Nanobody mutations against the TfoX N-terminal domain-containing protein of Subtercola boreus

One helical aspartate stood out at this site on the TfoX N-terminal domain-containing protein of Subtercola boreus, ringed by leucine, tyrosine and arginine side chains from the starting nanobody. None of the binders described here was made or assayed, and all structures and outcomes are predictions.

Target sequence: MPTTEELFEALAAELLAQGAERSQMMGRPMFAVNGRMFACLSNDRLGVRLGAGTPELADALAVPGATLFSPGASKNGGGHRVWRDWASLPASAADAWPDVAGAALRHRLA

Starting nanobody: DVQLQASGGGSVQAGGSLRLSCVASQNVSTFILMGWYRQVPGSQRERVALILRDLIFYAGSVEGRFTISRDNAKNSIYLQMNNLKPEDSAVYYCRATDFGSYWGQGTQVTVSS

The two are predicted to dock like this:
Amino acid sequence: MPTTEELFEALAAELLAQGAERSQMMGRPMFAVNGRMFACLSNDRLGVRLGAGTPELADALAVPGATLFSPGASKNGGGHRVWRDWASLPASAADAWPDVAGAALRHRLA
Amino acid sequence: DVQLQASGGGSVQAGGSLRLSCVASQNVSTFILMGWYRQVPGSQRERVALILRDLIFYAGSVEGRFTISRDNAKNSIYLQMNNLKPEDSAVYYCRATDFGSYWGQGTQVTVSS
Repeated sequence: MPTTEELFEALAAELLAQGAERSQMMGRPMFAVNGRMFACLSNDRLGVRLGAGTPELADALAVPGATLFSPGASKNGGGHRVWRDWASLPASAADAWPDVAGAALRHRLA
Repeated sequence: DVQLQASGGGSVQAGGSLRLSCVASQNVSTFILMGWYRQVPGSQRERVALILRDLIFYAGSVEGRFTISRDNAKNSIYLQMNNLKPEDSAVYYCRATDFGSYWGQGTQVTVSS
């Protein structure tokens, strides 16, 4: 099985070919287009911005193991925050990564 | 629009071999991901073998017996299935994606004891 890093880099090469820009945000590899972030690798998961209440977000969250994106660690016993416009997909669902990243890119290019 | 045509299914005795083919209506080098999935009635479709750019990975149950390959000149991918077992019986579907997914109609594989 390929590593999470290998899977992300395979996706990254294709996103770059489509005009995405590689960068980092607080130590996380990320992609943007027109200066706006739409995808990142965080905690061995792919994060994608699909918009709150969109069919694309609902489809992404139906993927086994998908959750809303949680960008930070909470304190011991503290609350945990999610970004309601982002999905987070595990590497075990990497065959879904091109579809959801493509949807996020299209959303930003519109 | 992208169309995928899967073929090569059939009936074979356990221990036998089959080769599945999937022909695309456009250049297969343009897809990020291509591969094979299978489904038995009453179960969800499962991954069998995938090519993600230049990475290849297999389901554990088929590793060492199945080989996926791509032939850009023929706009095709293949699944060579060796040492077939009854539990490999399923409808096999090919898939391709270029940030949107396309599916073939499936080809039946039946392995008898």

With each chain numbered sequentially, that aspartate was target D95, and its binder partners were L33, Y37, R47, L50 and R95. The binder's CDR2 lay along the target's N-terminus and first helix, where binder R53 formed a salt bridge with target E14. In CDR3, binder R95, T97 and S101 converged on target D99, while binder F99 sat between two target helices. Each mutant was built from the incumbent, the best design up to that point, and compared with it.

L55F+F99W was inferior to the starting design by the score. Binder W99 kept the phenylalanine's contacts with target E14, L15, Q18, P98 and G102 and also reached L11 and A101. Binder F55, however, lost the leucine's contact with target L7. That loss may have outweighed the tryptophan's longer reach, although either mutation could have been responsible.

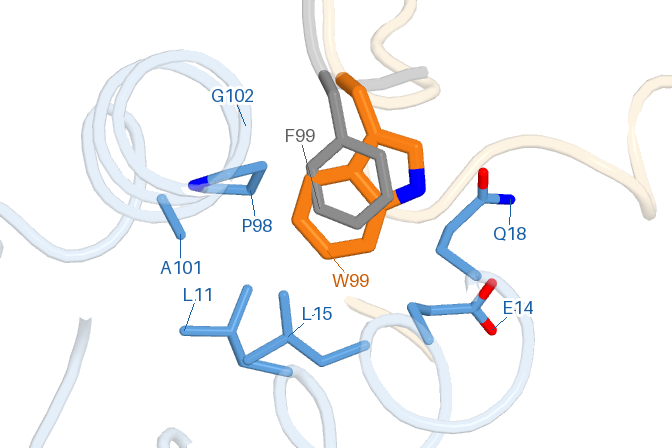
Binder F99W, with the old side chain in gray, the new one in orange, and target L11, E14, L15, Q18, P98, A101 and G102 in blue. Each close-up shows one of several predicted models, with close polar atoms joined by dashes; the text counts only contacts that most of the models share.

With F57M+R95S+G100N, computed binding went down sharply, and the nanobody could not be placed reliably on the target. Binder R95 had formed a salt bridge with target D99 and a hydrogen bond to the backbone of target D95. A short, neutral serine could hardly do both, which made it a plausible cause. The mutant also changed binder F57, which had rested on target M1 and P2, and binder G100, which had only grazed target D99.

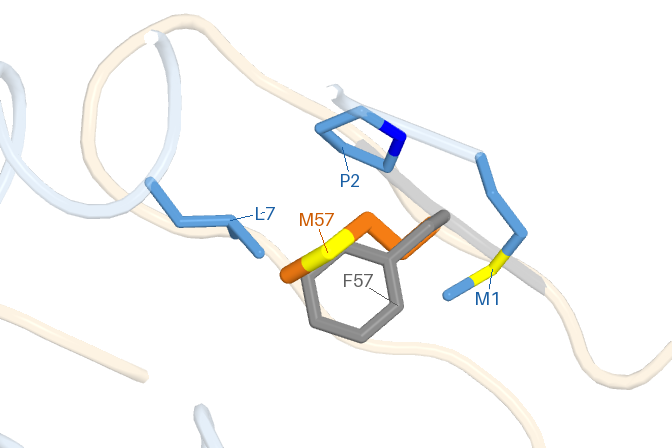
Binder F57M, overlaid on the incumbent's pose, beside target M1, P2 and L7.

L52F+T97S was superior by the score and became the incumbent. Binder L52 had touched only target A10, whereas F52 spread across target L7, A10, L11, A94 and P98. Binder S97 kept the threonine's hydrogen bond to target D99 but gave up its contact with P98. The gain probably came from the ring covering a nonpolar patch between the helices, though neither mutation was tried alone.

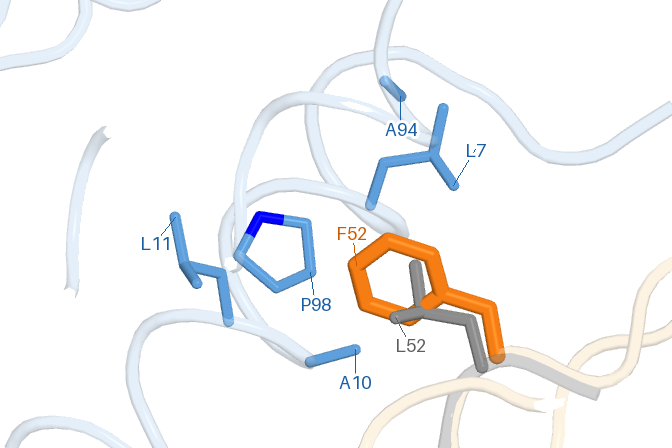
Binder L52F among target L7, A10, L11, A94 and P98.

F57V+F99R sent computed binding far down. Binder V57 still met target M1 and P2. Binder R99 retained the contact with target Q18 and the backbone hydrogen bond to R106, but let go of target E14, L15, P98 and G102, and binder R53 stopped packing against E14. A flexible, charged side chain seemed a poor substitute for the ring between the helices.

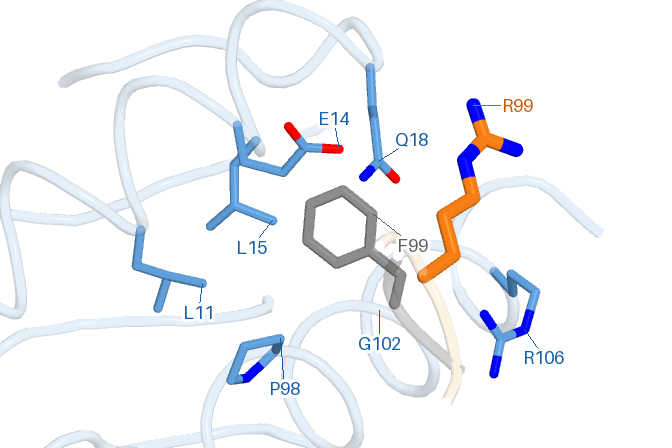
Binder F99R with target L11, E14, L15, Q18, P98, G102 and R106.

L33N+F99Q was far inferior by the score and yielded no dependable model of the complex. Binder L33 had leaned on target D95, and binder F99 on the surface around target L15 and P98. Exchanging both for polar amides presumably removed too much nonpolar packing.

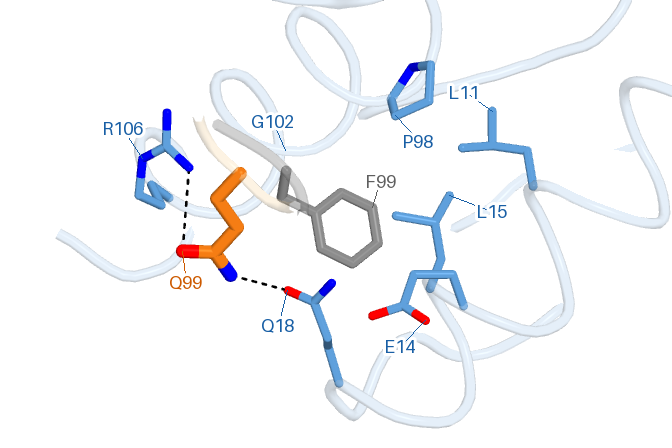
Binder F99Q near target L11, E14, L15, Q18, P98, G102 and R106.

Computed binding went down steeply for S97Y+F99M. Binder Y97 traded the serine's hydrogen bond to target D99 for one to the backbone of P98, and lay against both residues. Binder M99, although nonpolar, merely brushed target Q18 and R106. Binder I32 gained target L11, and binder R53 shifted its packing from target E14 to A13. Either methionine lacked the shape to replace the ring, or the bulky tyrosine nearby displaced it.

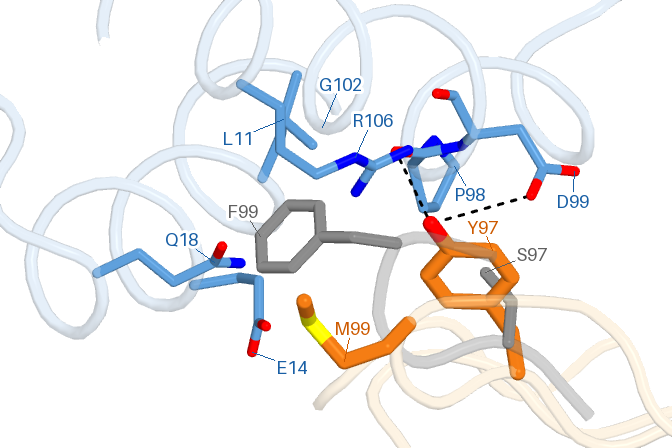
Binder S97Y+F99M with target L11, E14, Q18, P98, D99, G102 and R106.

L55V+F57L+S101R proved inferior by the score. The shorter binder V55 kept target P2 but lost E6 and L7, while binder L57 moved from target M1 and P2 to P2 and L7. Binder R101 replaced a hydrogen bond to target D99 with a salt bridge. Meanwhile, the hydrogen bonds from binder R47, S97 and F99 to target S92, D99 and R106, respectively, disappeared. The new charge pair apparently did not make up for these losses.

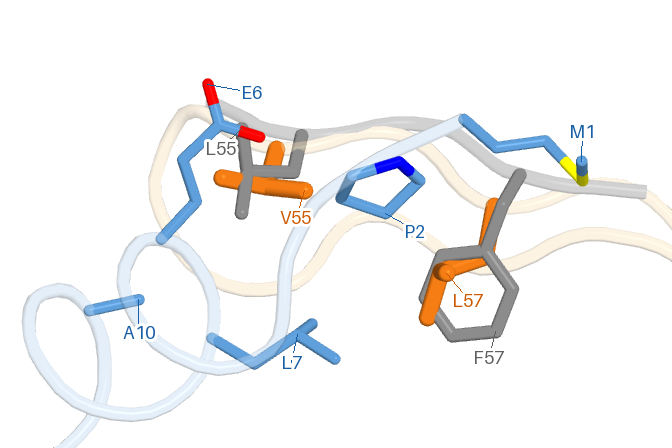
Binder L55V+F57L beside target M1, P2, E6, L7 and A10.

T30S+I32L left computed binding essentially unchanged, so the incumbent stayed. Binder S30 skimmed target E14, where the threonine had made no lasting contact, and binder L32 added target L11 to the isoleucine's E14 and P98. Binder F99 gained target A101 and binder R53 exchanged packing on target E14 for A13, but binder R95 lost a salt bridge to target D95. The gains and losses may have cancelled.

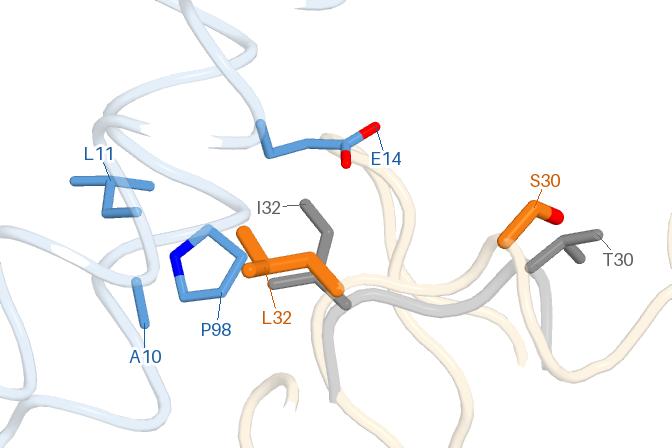
Binder T30S+I32L with target A10, L11, E14 and P98.

F57D+F99K came out far inferior by the score, with no trustworthy binding arrangement. Charged side chains replaced both the ring on target M1 and P2 and the ring between the helices. The lysine fitted the pattern of earlier mutants lacking an aromatic at binder position 99, but the aspartate's share could not be separated.

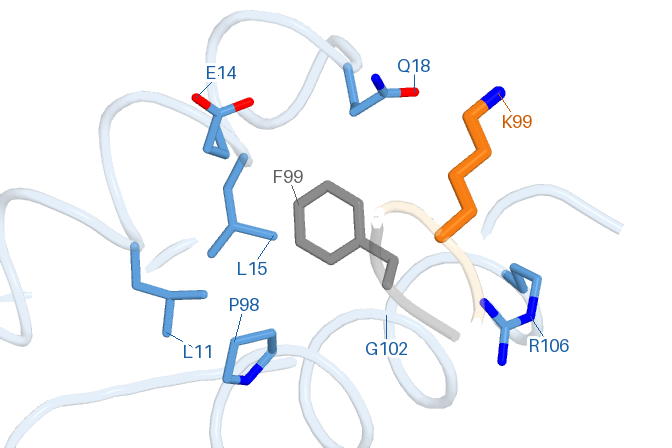
Binder F99K, overlaid on the incumbent's pose, among target L11, E14, L15, Q18, P98, G102 and R106.

After I32Y+L55R, computed binding went down heavily and the nanobody's position became uncertain. Binder I32 had fitted against target E14 and P98, and binder L55 against target P2, E6 and L7. Tyrosine may have been too large for the first spot, or arginine too polar for the second despite the nearby glutamate.

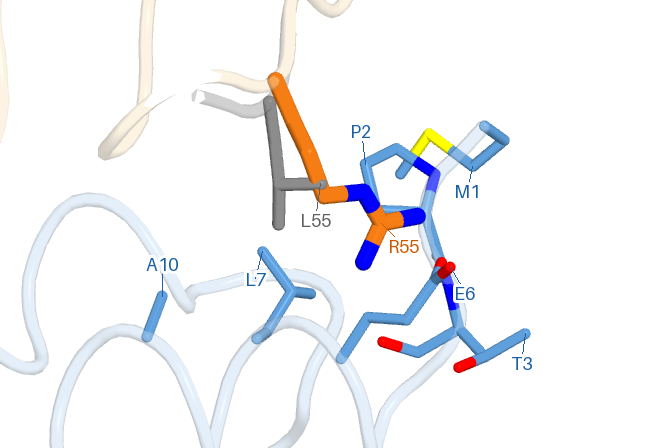
Binder L55R, overlaid on the incumbent's pose, beside target M1, P2, T3, E6, L7 and A10.

S97F+F99N+G100R was inferior by a wide margin on the score. Binder N99 hydrogen-bonded to target Q18 and kept the backbone bond to R106, but reproduced none of the ring's packing. Binder F97 lay on target P98 and D99 without the serine's hydrogen bond, binder R100 hardly engaged D99, and binder R53 lost its packing on target E14. A ring at binder position 97 did not appear to compensate for losing the one at 99.

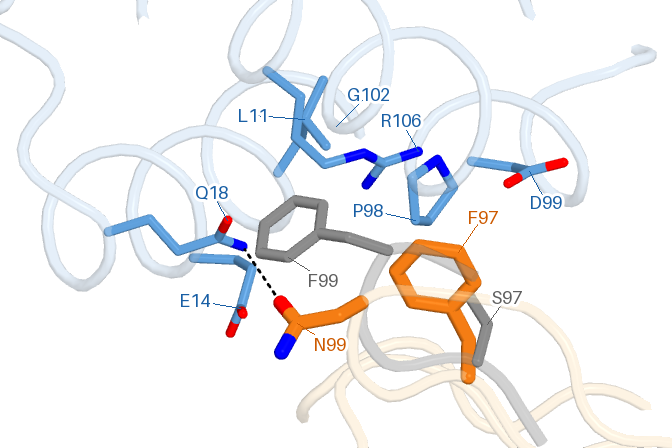
Binder S97F+F99N with target L11, E14, Q18, P98, D99, G102 and R106.

I32D+F52L drove computed binding far down, and no credible complex emerged. Restoring leucine removed the ring that had covered the patch around target L7 and L11. Binder D32 also put a negative charge where isoleucine had touched target E14, so repulsion may have compounded the lost packing.

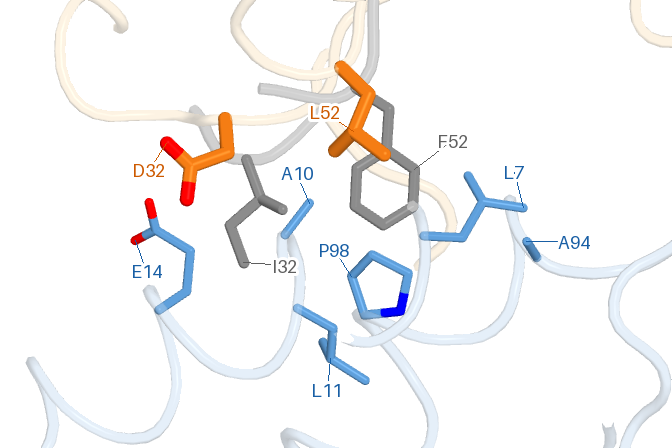
Binder I32D+F52L, overlaid on the incumbent's pose, with target L7, A10, L11, E14, A94 and P98.

By the score, L50F+F52Y+R53L was inferior. Binder F50 touched target D95 as the leucine had. Binder Y52 made a hydrogen bond to the backbone of target L7 but lost L11 and A94, and binder L55 slipped off L7. Binder L53 kept target A10 while forfeiting the salt bridge to E14. A hydroxyl in the nonpolar patch and the missing charge pair were both plausible costs.

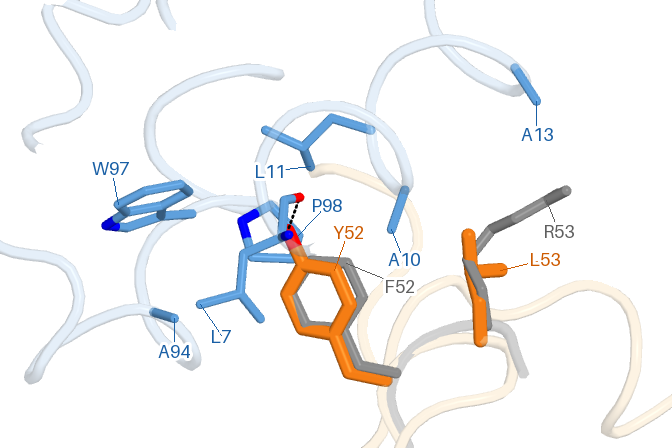
Binder F52Y+R53L among target L7, A10, L11, A13, A94, W97 and P98.

With L50F+D98Y, computed binding went up, and both mutations were carried forward. Binder D98 had had no stable partner, whereas Y98 hydrogen-bonded to target Q18. Binder F50 again rested on target D95. The backbone of binder G100 gained a hydrogen bond to target D99, although binder F57 lost target P2 and binder F99 lost target P98. The tyrosine's new bond may have helped, as may removing a negative charge near an acidic surface, but a contribution from F50 remained possible.

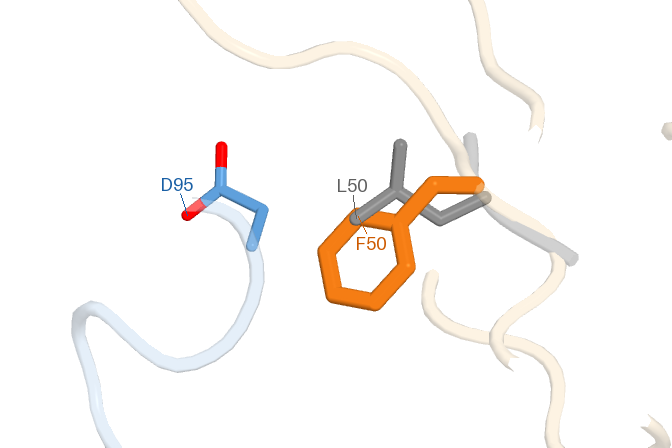
Binder L50F beside target D95.

I32L+F57D+G100V was superior by the score and took over as the incumbent. Binder L32 again added target L11, and binder D57 touched target P2 in place of M1. Binder V100 lost the glycine's backbone hydrogen bond and only grazed target D99 and R106. Elsewhere, binder Y98 gained packing and a hydrogen bond with target E14, and binder F99 recovered target P98. Since I32L had made little difference alongside T30S, the gain may have depended on its new companions or on Y98.

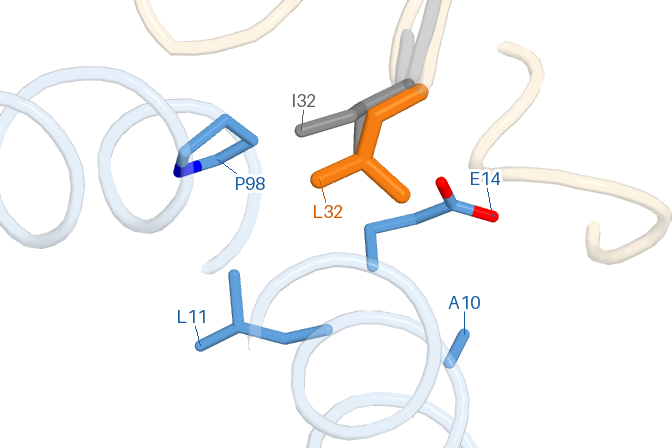
Binder I32L with target A10, L11, E14 and P98.

L33A+V100R brought computed binding down a long way. Binder A33 no longer reached target D95 and made only glancing contact with P98, while binder R95 lost its salt bridge to target D95. Binder R100 stayed as peripheral as the valine had been. This pointed to a loosened enclosure of target D95, though the arginine could not be cleared of blame.

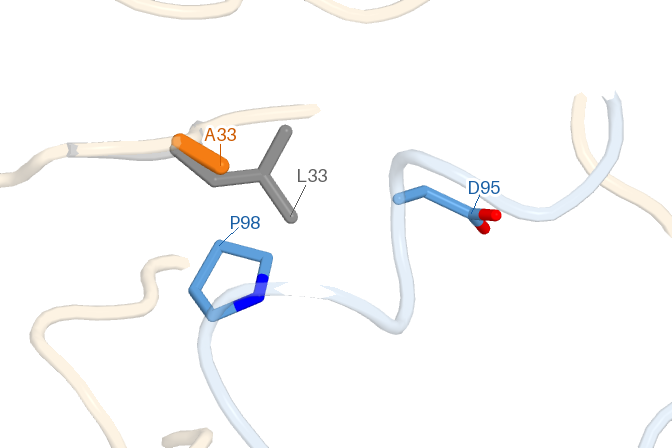
Binder L33A beside target D95 and P98.

The best design overall carried I32L+L50F+L52F+F57D+T97S+D98Y+G100V. It was far superior to the starting nanobody by the score, and its interface was predicted with confidence.

Final nanobody: DVQLQASGGGSVQAGGSLRLSCVASQNVSTFLLMGWYRQVPGSQRERVAFIFRDLIDYAGSVEGRFTISRDNAKNSIYLQMNNLKPEDSAVYYCRASYFVSYWGQGTQVTVSS

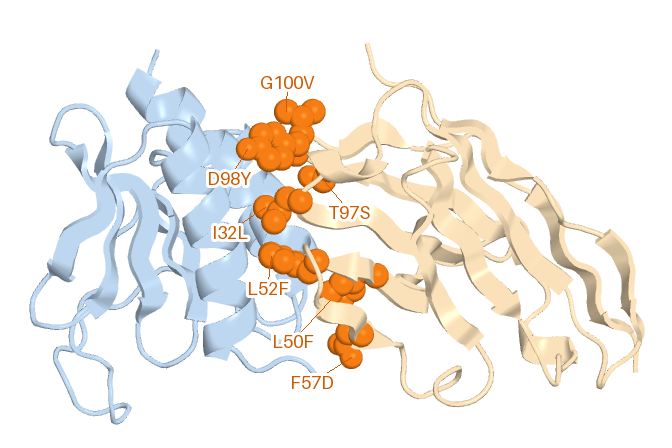
The whole final complex, with the target in pale blue, the binder in pale orange and the side chains that differ from the start as orange spheres.

The predictions favored a binder that covered the nonpolar surface between the target's helices with two phenylalanines: F52 on target L7, A10, L11 and P98, and F99 on target L11, E14, L15, Q18, P98 and G102. Aliphatic side chains suited the flanks, with leucine or isoleucine at binder position 32 and leucine at 55. Around this core, the favored designs supplied partners for the target's acids. Target D95 was enclosed by binder L33 and F50, with polar bonds from Y37, R47 and R95. Target D99 paired with binder R95 and the small hydroxyl side chains at 97 and 101. Target E14 paired with binder R53 and Y98, and that tyrosine also bonded to target Q18. Binder positions 57 and 100 looked less constrained, accepting aspartate and valine.

The predictions weighed most consistently against a nonaromatic residue at binder position 99, since every mutant carrying one was far inferior by the score. They also disfavored mutants that shortened binder L33 or R95, replaced L55 or F52, put aspartate or tyrosine at 32, or put a ring at 97. Because the mutations always came in groups, each of these preferences was an inference, but new polar bonds repeatedly failed to raise computed binding when the nonpolar core was disrupted.